# Substitutions in a nanobody against a Blastocatellia DUF5335 family protein

The surface covered by the nanobody (VHH) joins a helix near the target's N-terminus, neighboring strands and a glycine-rich loop. The target is a DUF5335 family protein from Blastocatellia, and the sequence shown may be one domain of it. All structures and binding effects are computed and await experimental confirmation.

Target sequence: MTQKIQKADWADFFNRISQDFLDWETSVQVLGHDSGAQMLSEGLPFNGMTYDNKHGHNSMELNVGFGTDNHQTHNIDEPQEVAFEPNGRGPGGTLDIEDRSGNKTLVSFLHPMPMLVEYVKSEILTIG

Starting nanobody: QVQLVESGGGLVQVGGSLRLSCVVSGSDFSFSFIGWYRQAPGKRREMVADILSPSLTDYAGSVKGRFTISRDNAKKTSYLQMNNVKPEDTGVYYCRLQLGREYWGQGTQVTVSS

Folding the sequences together gives this model.
Amino acid sequence: MTQKIQKADWADFFNRISQDFLDWETSVQVLGHDSGAQMLSEGLPFNGMTYDNKHGHNSMELNVGFGTDNHQTHNIDEPQEVAFEPNGRGPGGTLDIEDRSGNKTLVSFLHPMPMLVEYVKSEILTIG
Amino acid sequence: QVQLVESGGGLVQVGGSLRLSCVVSGSDFSFSFIGWYRQAPGKRREMVADILSPSLTDYAGSVKGRFTISRDNAKKTSYLQMNNVKPEDTGVYYCRLQLGREYWGQGTQVTVSS
């Protein structure tokens, strides 16, 4: 059920999920010894994820949010393992990234956000 | 680039059997759902069967007990075994691959005759 993604495949995998889950409602949670479980973001659209392994780098960057108003960037330094658990009842799933310190970042892709951009555009006319 | 190619369609007699195949290329995502849908003339496209793993399958009520979906991840292929076919099974059968974004094949015609 949960599948490890081999390190050689990380870049291609993140490219695929950045295309497939673009604008999906996404939650981001960190599980660590210091703070236990911490929700970093909830209900924000997914913008993409990248893996940087060039020039001695070993980091991942995750972007969620609505343009300039509620945009968040989450960095994961020294990722060691990547696993993905698909939803048992449909599309989506949870990405589990463990860093060198043993902290886990859980990224859950819940469902596509409906044409929220269109809804926000129509509400601009009523904010005045 | 992800591509899906269906094959195995054709003419089959009522009560007969047919096996459809869907070959996926341009993707190595074994954790994606593979599904079969069908569309009869003048009707909406409907789900027939869906599979993530051998223990996680779903079927339309009209085909339960007659159709079996399977997948071979080494061959990147899904199969739809159609047994005891009925006239209402006539239509174009489409394969769908989904992790998040949907990818569709071109379809293969199944015609059930008496």

Numbering is sequential along each chain and follows no antibody scheme. Initially, binder CDR1 meets target Ile5, Phe13 and Arg16, while CDR3 meets target Asp20, Phe21, Phe84, Pro91 and Gly92. Each mutant is built on the running best and compared with it.

## 1. S32N and Q98G

Together, S32N and Q98G bring a predicted loss in complex formation. Binder Ser32 in CDR1 only grazes target Arg16, while Gln98 in CDR3 packs on target Pro91. The mutant cannot be placed reliably. Glycine removes a packing side chain, but its effect is inseparable from that of the asparagine.

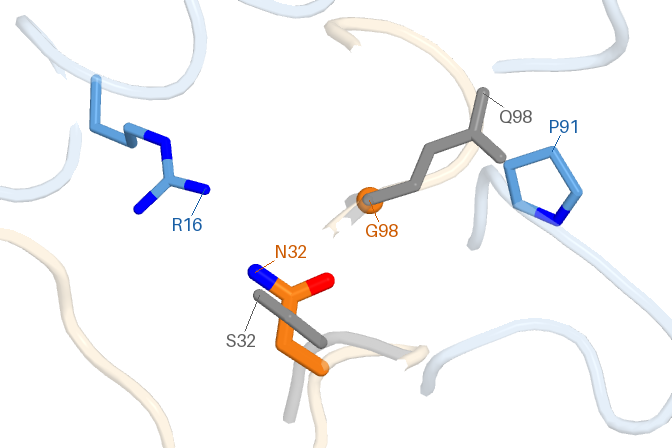
S32N and Q98G overlaid on the earlier pose near target Arg16 and Pro91, with old side chains gray, new ones orange and target residues blue. These views use one predicted model apiece and draw its polar contacts as dashes; the text counts only contacts that most of the models share.

## 2. R101G

Given R101G, the model expects diminished binding. Binder Arg101 in CDR3 packs on target Asp20, and their backbones share a hydrogen bond. With glycine, no dependable pose emerges. The backbone could still bond, so lost packing or added loop flexibility may be responsible.

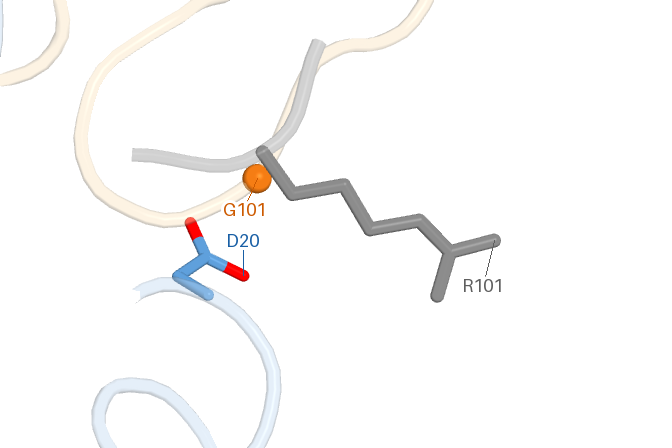
R101G overlaid on the earlier pose beside target Asp20.

## 3. Q98Y

The predicted effect of Q98Y on binding is detrimental. A large, rigid ring replaces the binder glutamine lying against target Pro91, and the pose becomes uncertain. Aromatic rings often stack well on proline, but this site may lack the room.

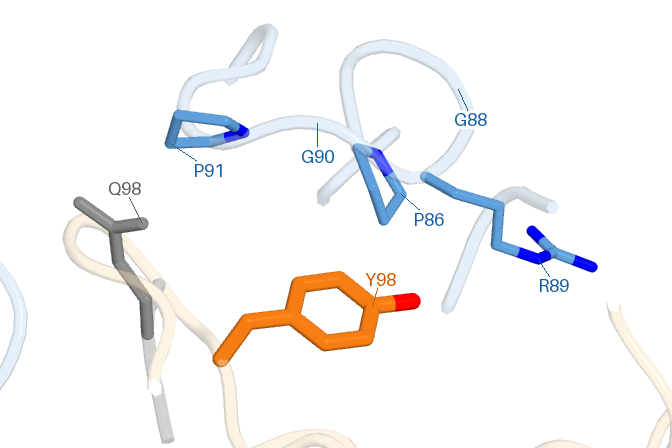
Q98Y with target Pro86 and Gly88 through Pro91.

## 4. F29L and G100D

In this model, F29L with G100D appears to leave the nanobody worse at binding. Binder Phe29 in CDR1 makes marginal contact with target Arg16, and the Gly100 backbone in CDR3 hydrogen-bonds to target Asp20. The mutant's placement is unresolved. Repulsion between the aspartates is plausible, although F29L may contribute.

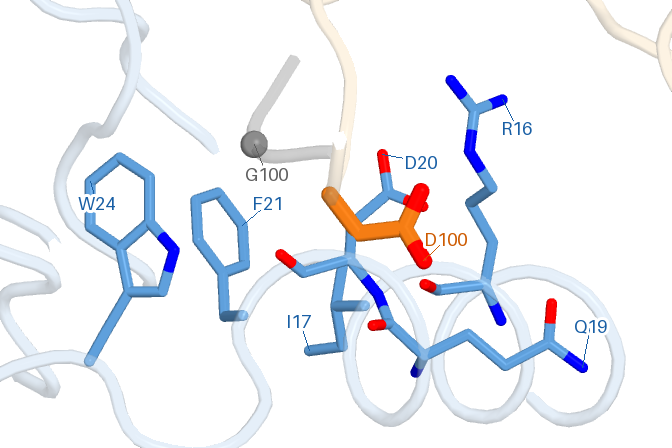
G100D overlaid on the earlier pose near target Arg16, Asp20, Phe21 and Trp24.

## 5. F31P and L97F

The F31P/L97F mutant is predicted to perform worse than the running best. Binder Phe31 in CDR1 packs on target Ile5 and Phe13, whereas Leu97 in CDR3 just brushes target Arg16. No trustworthy complex results. Proline removes the aromatic ring and constrains CDR1, and phenylalanine adds bulk to CDR3; either could be costly.

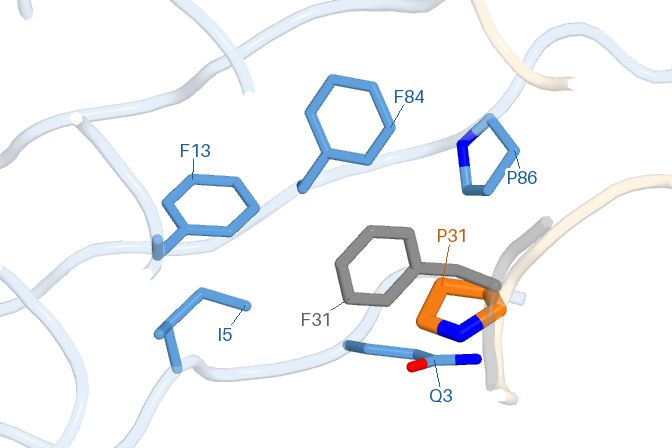
F31P overlaid on the earlier pose near target Gln3, Ile5 and Phe13.

## 6. G100L

For G100L, the computed consequence is a loss in binding. The binder's backbone hydrogen bond to target Asp20 can no longer be assigned, because the pose is unreliable. Leucine is uncharged, so the position may need glycine's small size or backbone freedom, which would also fit the G100D mutant.

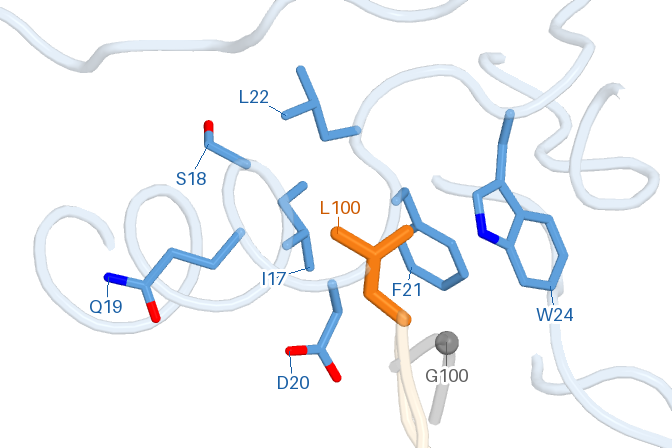
G100L overlaid on the earlier pose near target Asp20, Phe21 and Trp24.

## 7. F31V and L99V

With F31V and L99V, weaker binding is expected. Binder Phe31 covers target Ile5 and Phe13. Leu99 in CDR3 packs on target Phe21 and Phe84 and forms a main-chain hydrogen bond with target Gly92. The mutant finds no convincing pose. The shorter valines may fall short of these hydrophobic partners, though neither substitution is isolated.

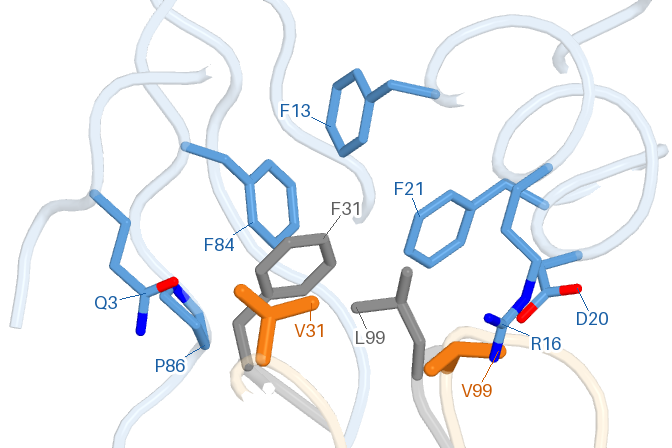
F31V and L99V overlaid on the earlier pose near target Phe13, Phe21 and Phe84.

## 8. Q98I and G100N

The modelled effect of Q98I with G100N is unfavorable. Binder Gln98 rests on target Pro91 and Gly100 bonds to target Asp20, but the mutant's contacts are uncertain. Losing the glycine could suffice, as G100L suggests, so this mutant says little about isoleucine itself.

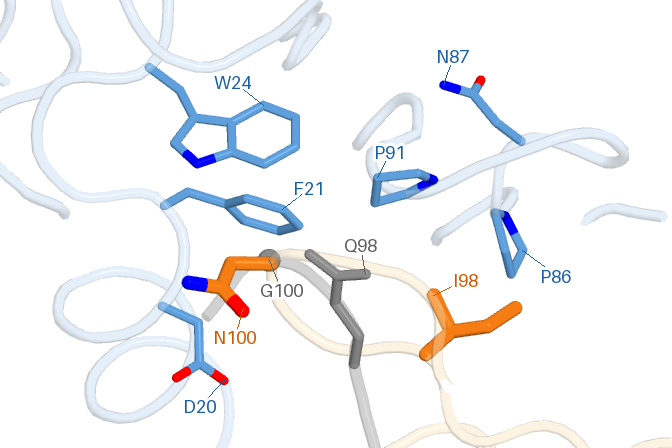
Q98I and G100N with target Asp20, Phe21, Trp24 and Pro91.

## 9. R101P

R101P appears to make the nanobody a poorer binder in the model. The arginine's packing and backbone hydrogen bond with target Asp20 give way to an ill-defined complex. Proline lacks an amide hydrogen, but glycine retains one and also fares worse, which points to a role for the long, positive side chain.

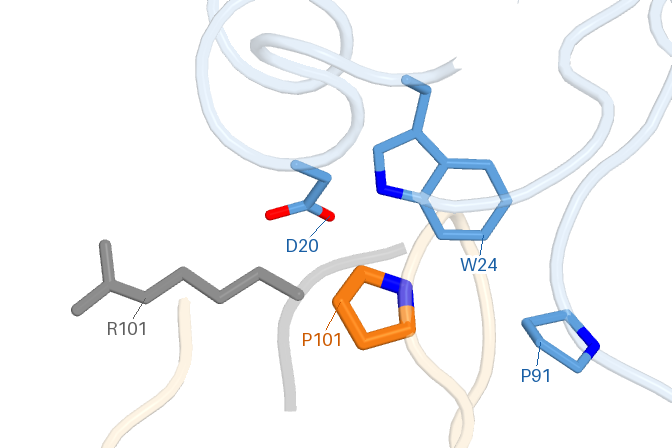
R101P with target Asp20, Trp24 and Pro91.

## 10. S30D and S32G

Against the target, the S30D/S32G mutant is predicted to trail the running best. Binder Ser30 and Ser32 in CDR1 only skim target Gln3 and Arg16, respectively, yet the mutant has no reliable pose. Such light contacts do not explain the loss.

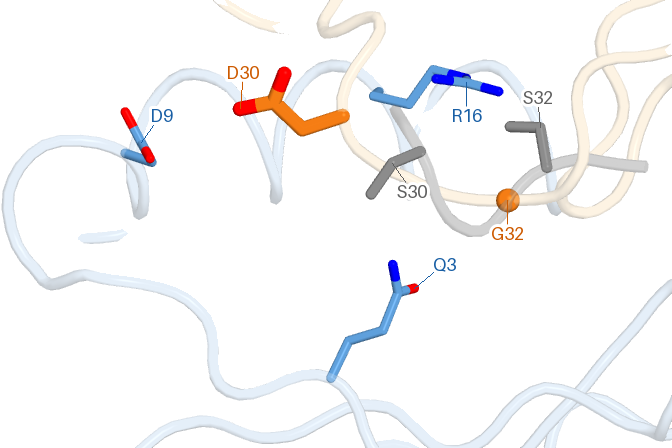
S30D and S32G with target Gln3, Asp9 and Arg16.

## 11. Q98L

Q98L yields a predicted gain in complex formation. Where binder Gln98 packs on target Pro91, leucine packs on both Gly90 and Pro91. Elsewhere, binder Asp58 in CDR2 gains contact with target Arg89, and binder Arg101 gains a backbone hydrogen bond to target Asp20. A medium-sized nonpolar side chain probably suits this glycine-proline surface better than a polar amide or a bulky tyrosine. Q98L is carried forward in the new running best.

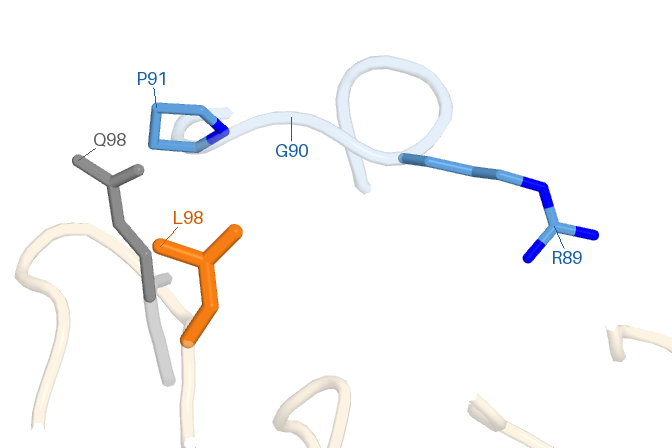
Q98L with target Arg89, Gly90 and Pro91.

## 12. F31L and D58Y

Given F31L and D58Y, the model expects greatly diminished binding. Binder Phe31 loses the ring that lies on target Ile5 and Phe13, and Asp58 loses its negative charge beside target Arg89. The mutant cannot be positioned with confidence, and either change could be responsible.

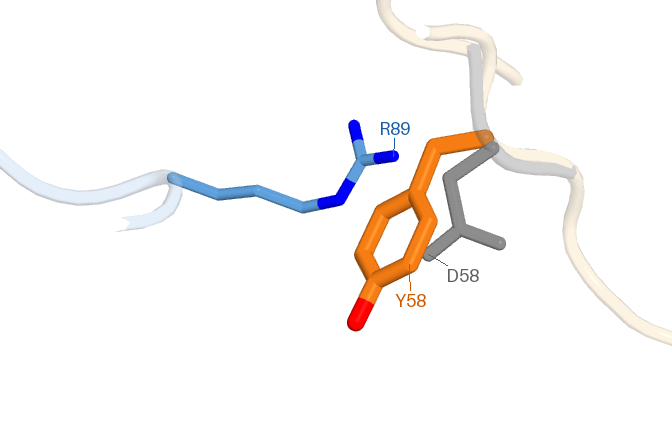
D58Y overlaid on the earlier pose beside target Arg89.

## 13. L99T

The predicted effect of L99T on binding is roughly neutral. In the running best, binder Leu99 packs on target Arg16, Phe21 and Phe84 and bonds to the Gly92 backbone. The mutant adopts a different pose, in which threonine only grazes target Met39 and Glu42. The similar outcome therefore does not show that threonine suits the original site, and Leu99 is retained.

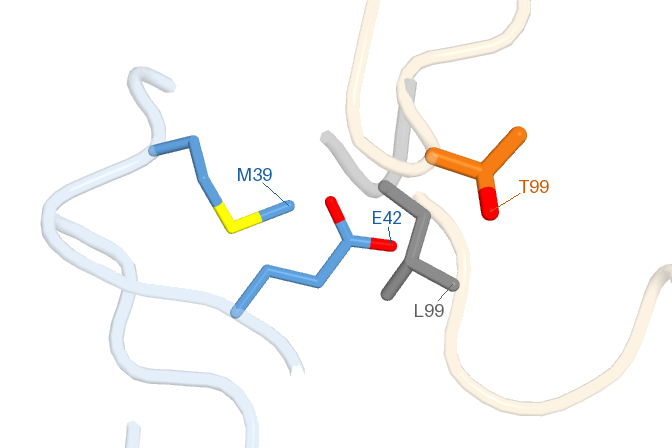
L99T near target Met39 and Glu42, with the earlier binder overlaid on the new pose.

## 14. F31L and D58T

In this model, F31L with D58T appears to leave the nanobody far worse at binding. Binder contacts with target Ile5 and Phe13 (from Phe31) and Arg89 (from Asp58) again give way to an uncertain pose. Threonine is much smaller than tyrosine, so bulk at position 58 is an unlikely common cause. Both mutants lose the ring and the charge, leaving those effects unseparated.

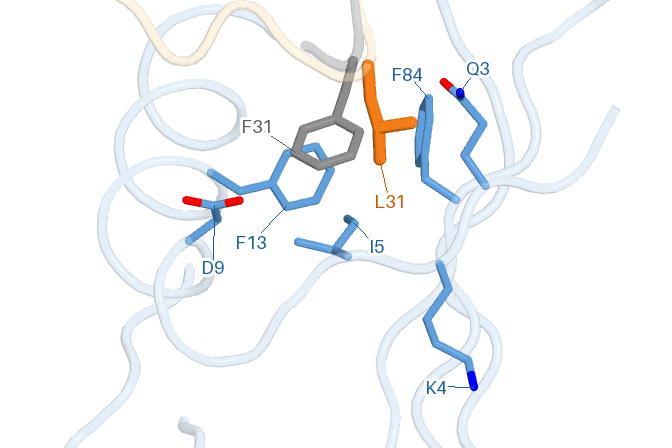
F31L overlaid on the earlier pose near target Ile5, Phe13 and Phe84.

## 15. L98A

The L98A mutant is predicted to perform worse than the running best. Binder Leu98 spans target Gly90 and Pro91, whereas alanine gives no secure pose. Nonpolar character alone seems insufficient, and the side chain probably needs leucine's reach.

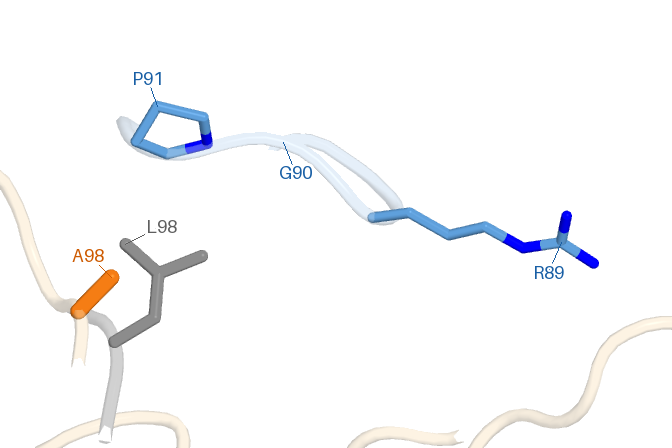
L98A with target Arg89, Gly90 and Pro91.

## 16. D50W

For D50W, the computed consequence is a large loss in binding. Binder Asp50 in CDR2 forms a salt bridge with target Arg89. Tryptophan cannot form this ion pair and may crowd the site, and the complex is no longer well defined.

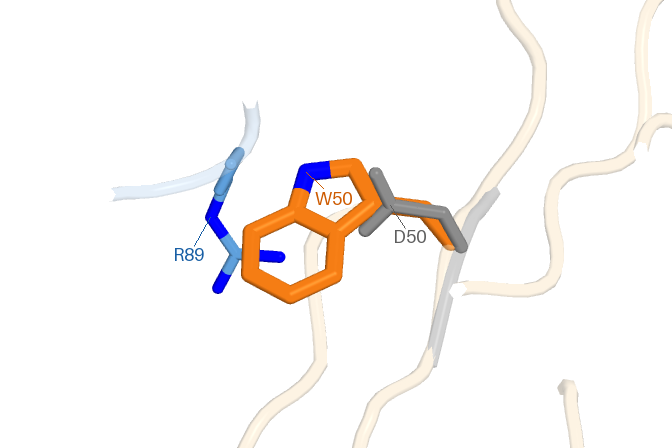
D50W overlaid on the earlier pose beside target Arg89.

## 17. D50E

Given D50E, the model expects reduced binding. Glutamate keeps the charge that pairs binder Asp50 with target Arg89 but adds a methylene, and the pose is unreliable. The loss is smaller than with tryptophan, suggesting that both charge and length matter.

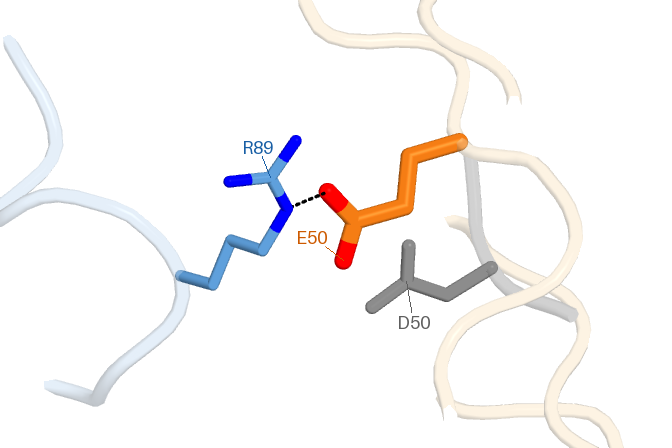
D50E beside target Arg89.

## 18. D28V and L56M

The predicted effect of D28V with L56M is strongly favorable. In CDR1, binder Val28 keeps the backbone hydrogen bond that Asp28 makes to target Arg16 and adds packing on target Phe13 and Arg16. In CDR2, binder Met56 packs on target Arg89, where Leu56 has no steady contact. Both may benefit from the nonpolar stems of these arginines, but their shares of the gain are unknown. Both substitutions are carried forward.

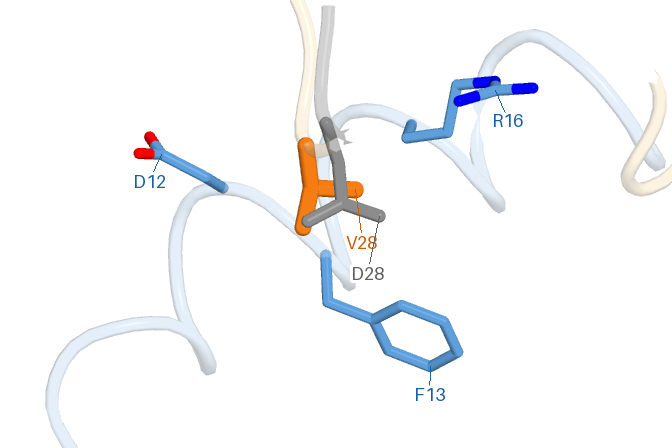
D28V with target Asp12, Phe13 and Arg16.

## Final design

The overall best carries D28V, L56M and Q98L. It is predicted to bind far better than the starting nanobody, with moderate confidence in the modelled interface.

Final nanobody: QVQLVESGGGLVQVGGSLRLSCVVSGSVFSFSFIGWYRQAPGKRREMVADILSPSMTDYAGSVKGRFTISRDNAKKTSYLQMNNVKPEDTGVYYCRLLLGREYWGQGTQVTVSS

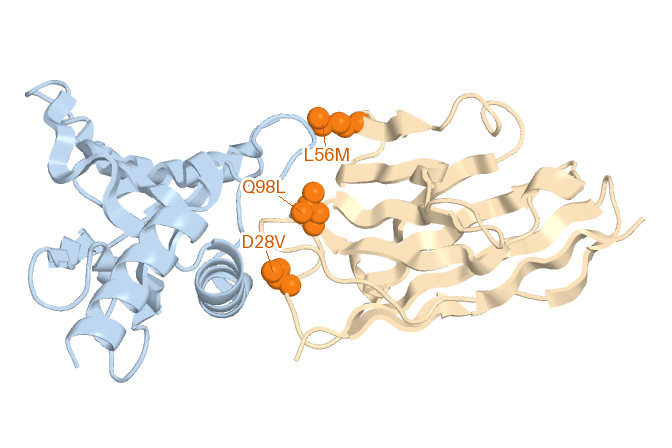
The final complex, with the target pale blue, the binder pale orange and side chains that differ from the start as orange spheres.

## What the target wants from a binder

Along the target's helix and N-terminal segment, the predictions favor nonpolar packing flanked by hydrogen bonds. Binder Val28 covers target Phe13 and Arg16, Ser27 and Ser32 bond to Arg16, and binder Phe31 lies on target Gln3, Ile5 and Phe13. Every mutant lacking Phe31 fares worse, though always alongside a second substitution.

In CDR3, the predictions favor a medium-sized aliphatic residue, Leu98, against target Gly90 and Pro91. Binder Leu99 reaches target Phe21 and Phe84 and appears to help set the pose. Target Asp20 is held by the binder's small Gly100, long Arg101 and hydrogen-bonding Tyr103.

At target Arg89, the predictions favor a short acid, binder Asp50, supported by packing from Phe33, Met56 and Asp58.

They disfavor tyrosine or alanine at binder position 98, a side chain at 100, glycine or proline at 101, and a longer acid or bulky aromatic at 50.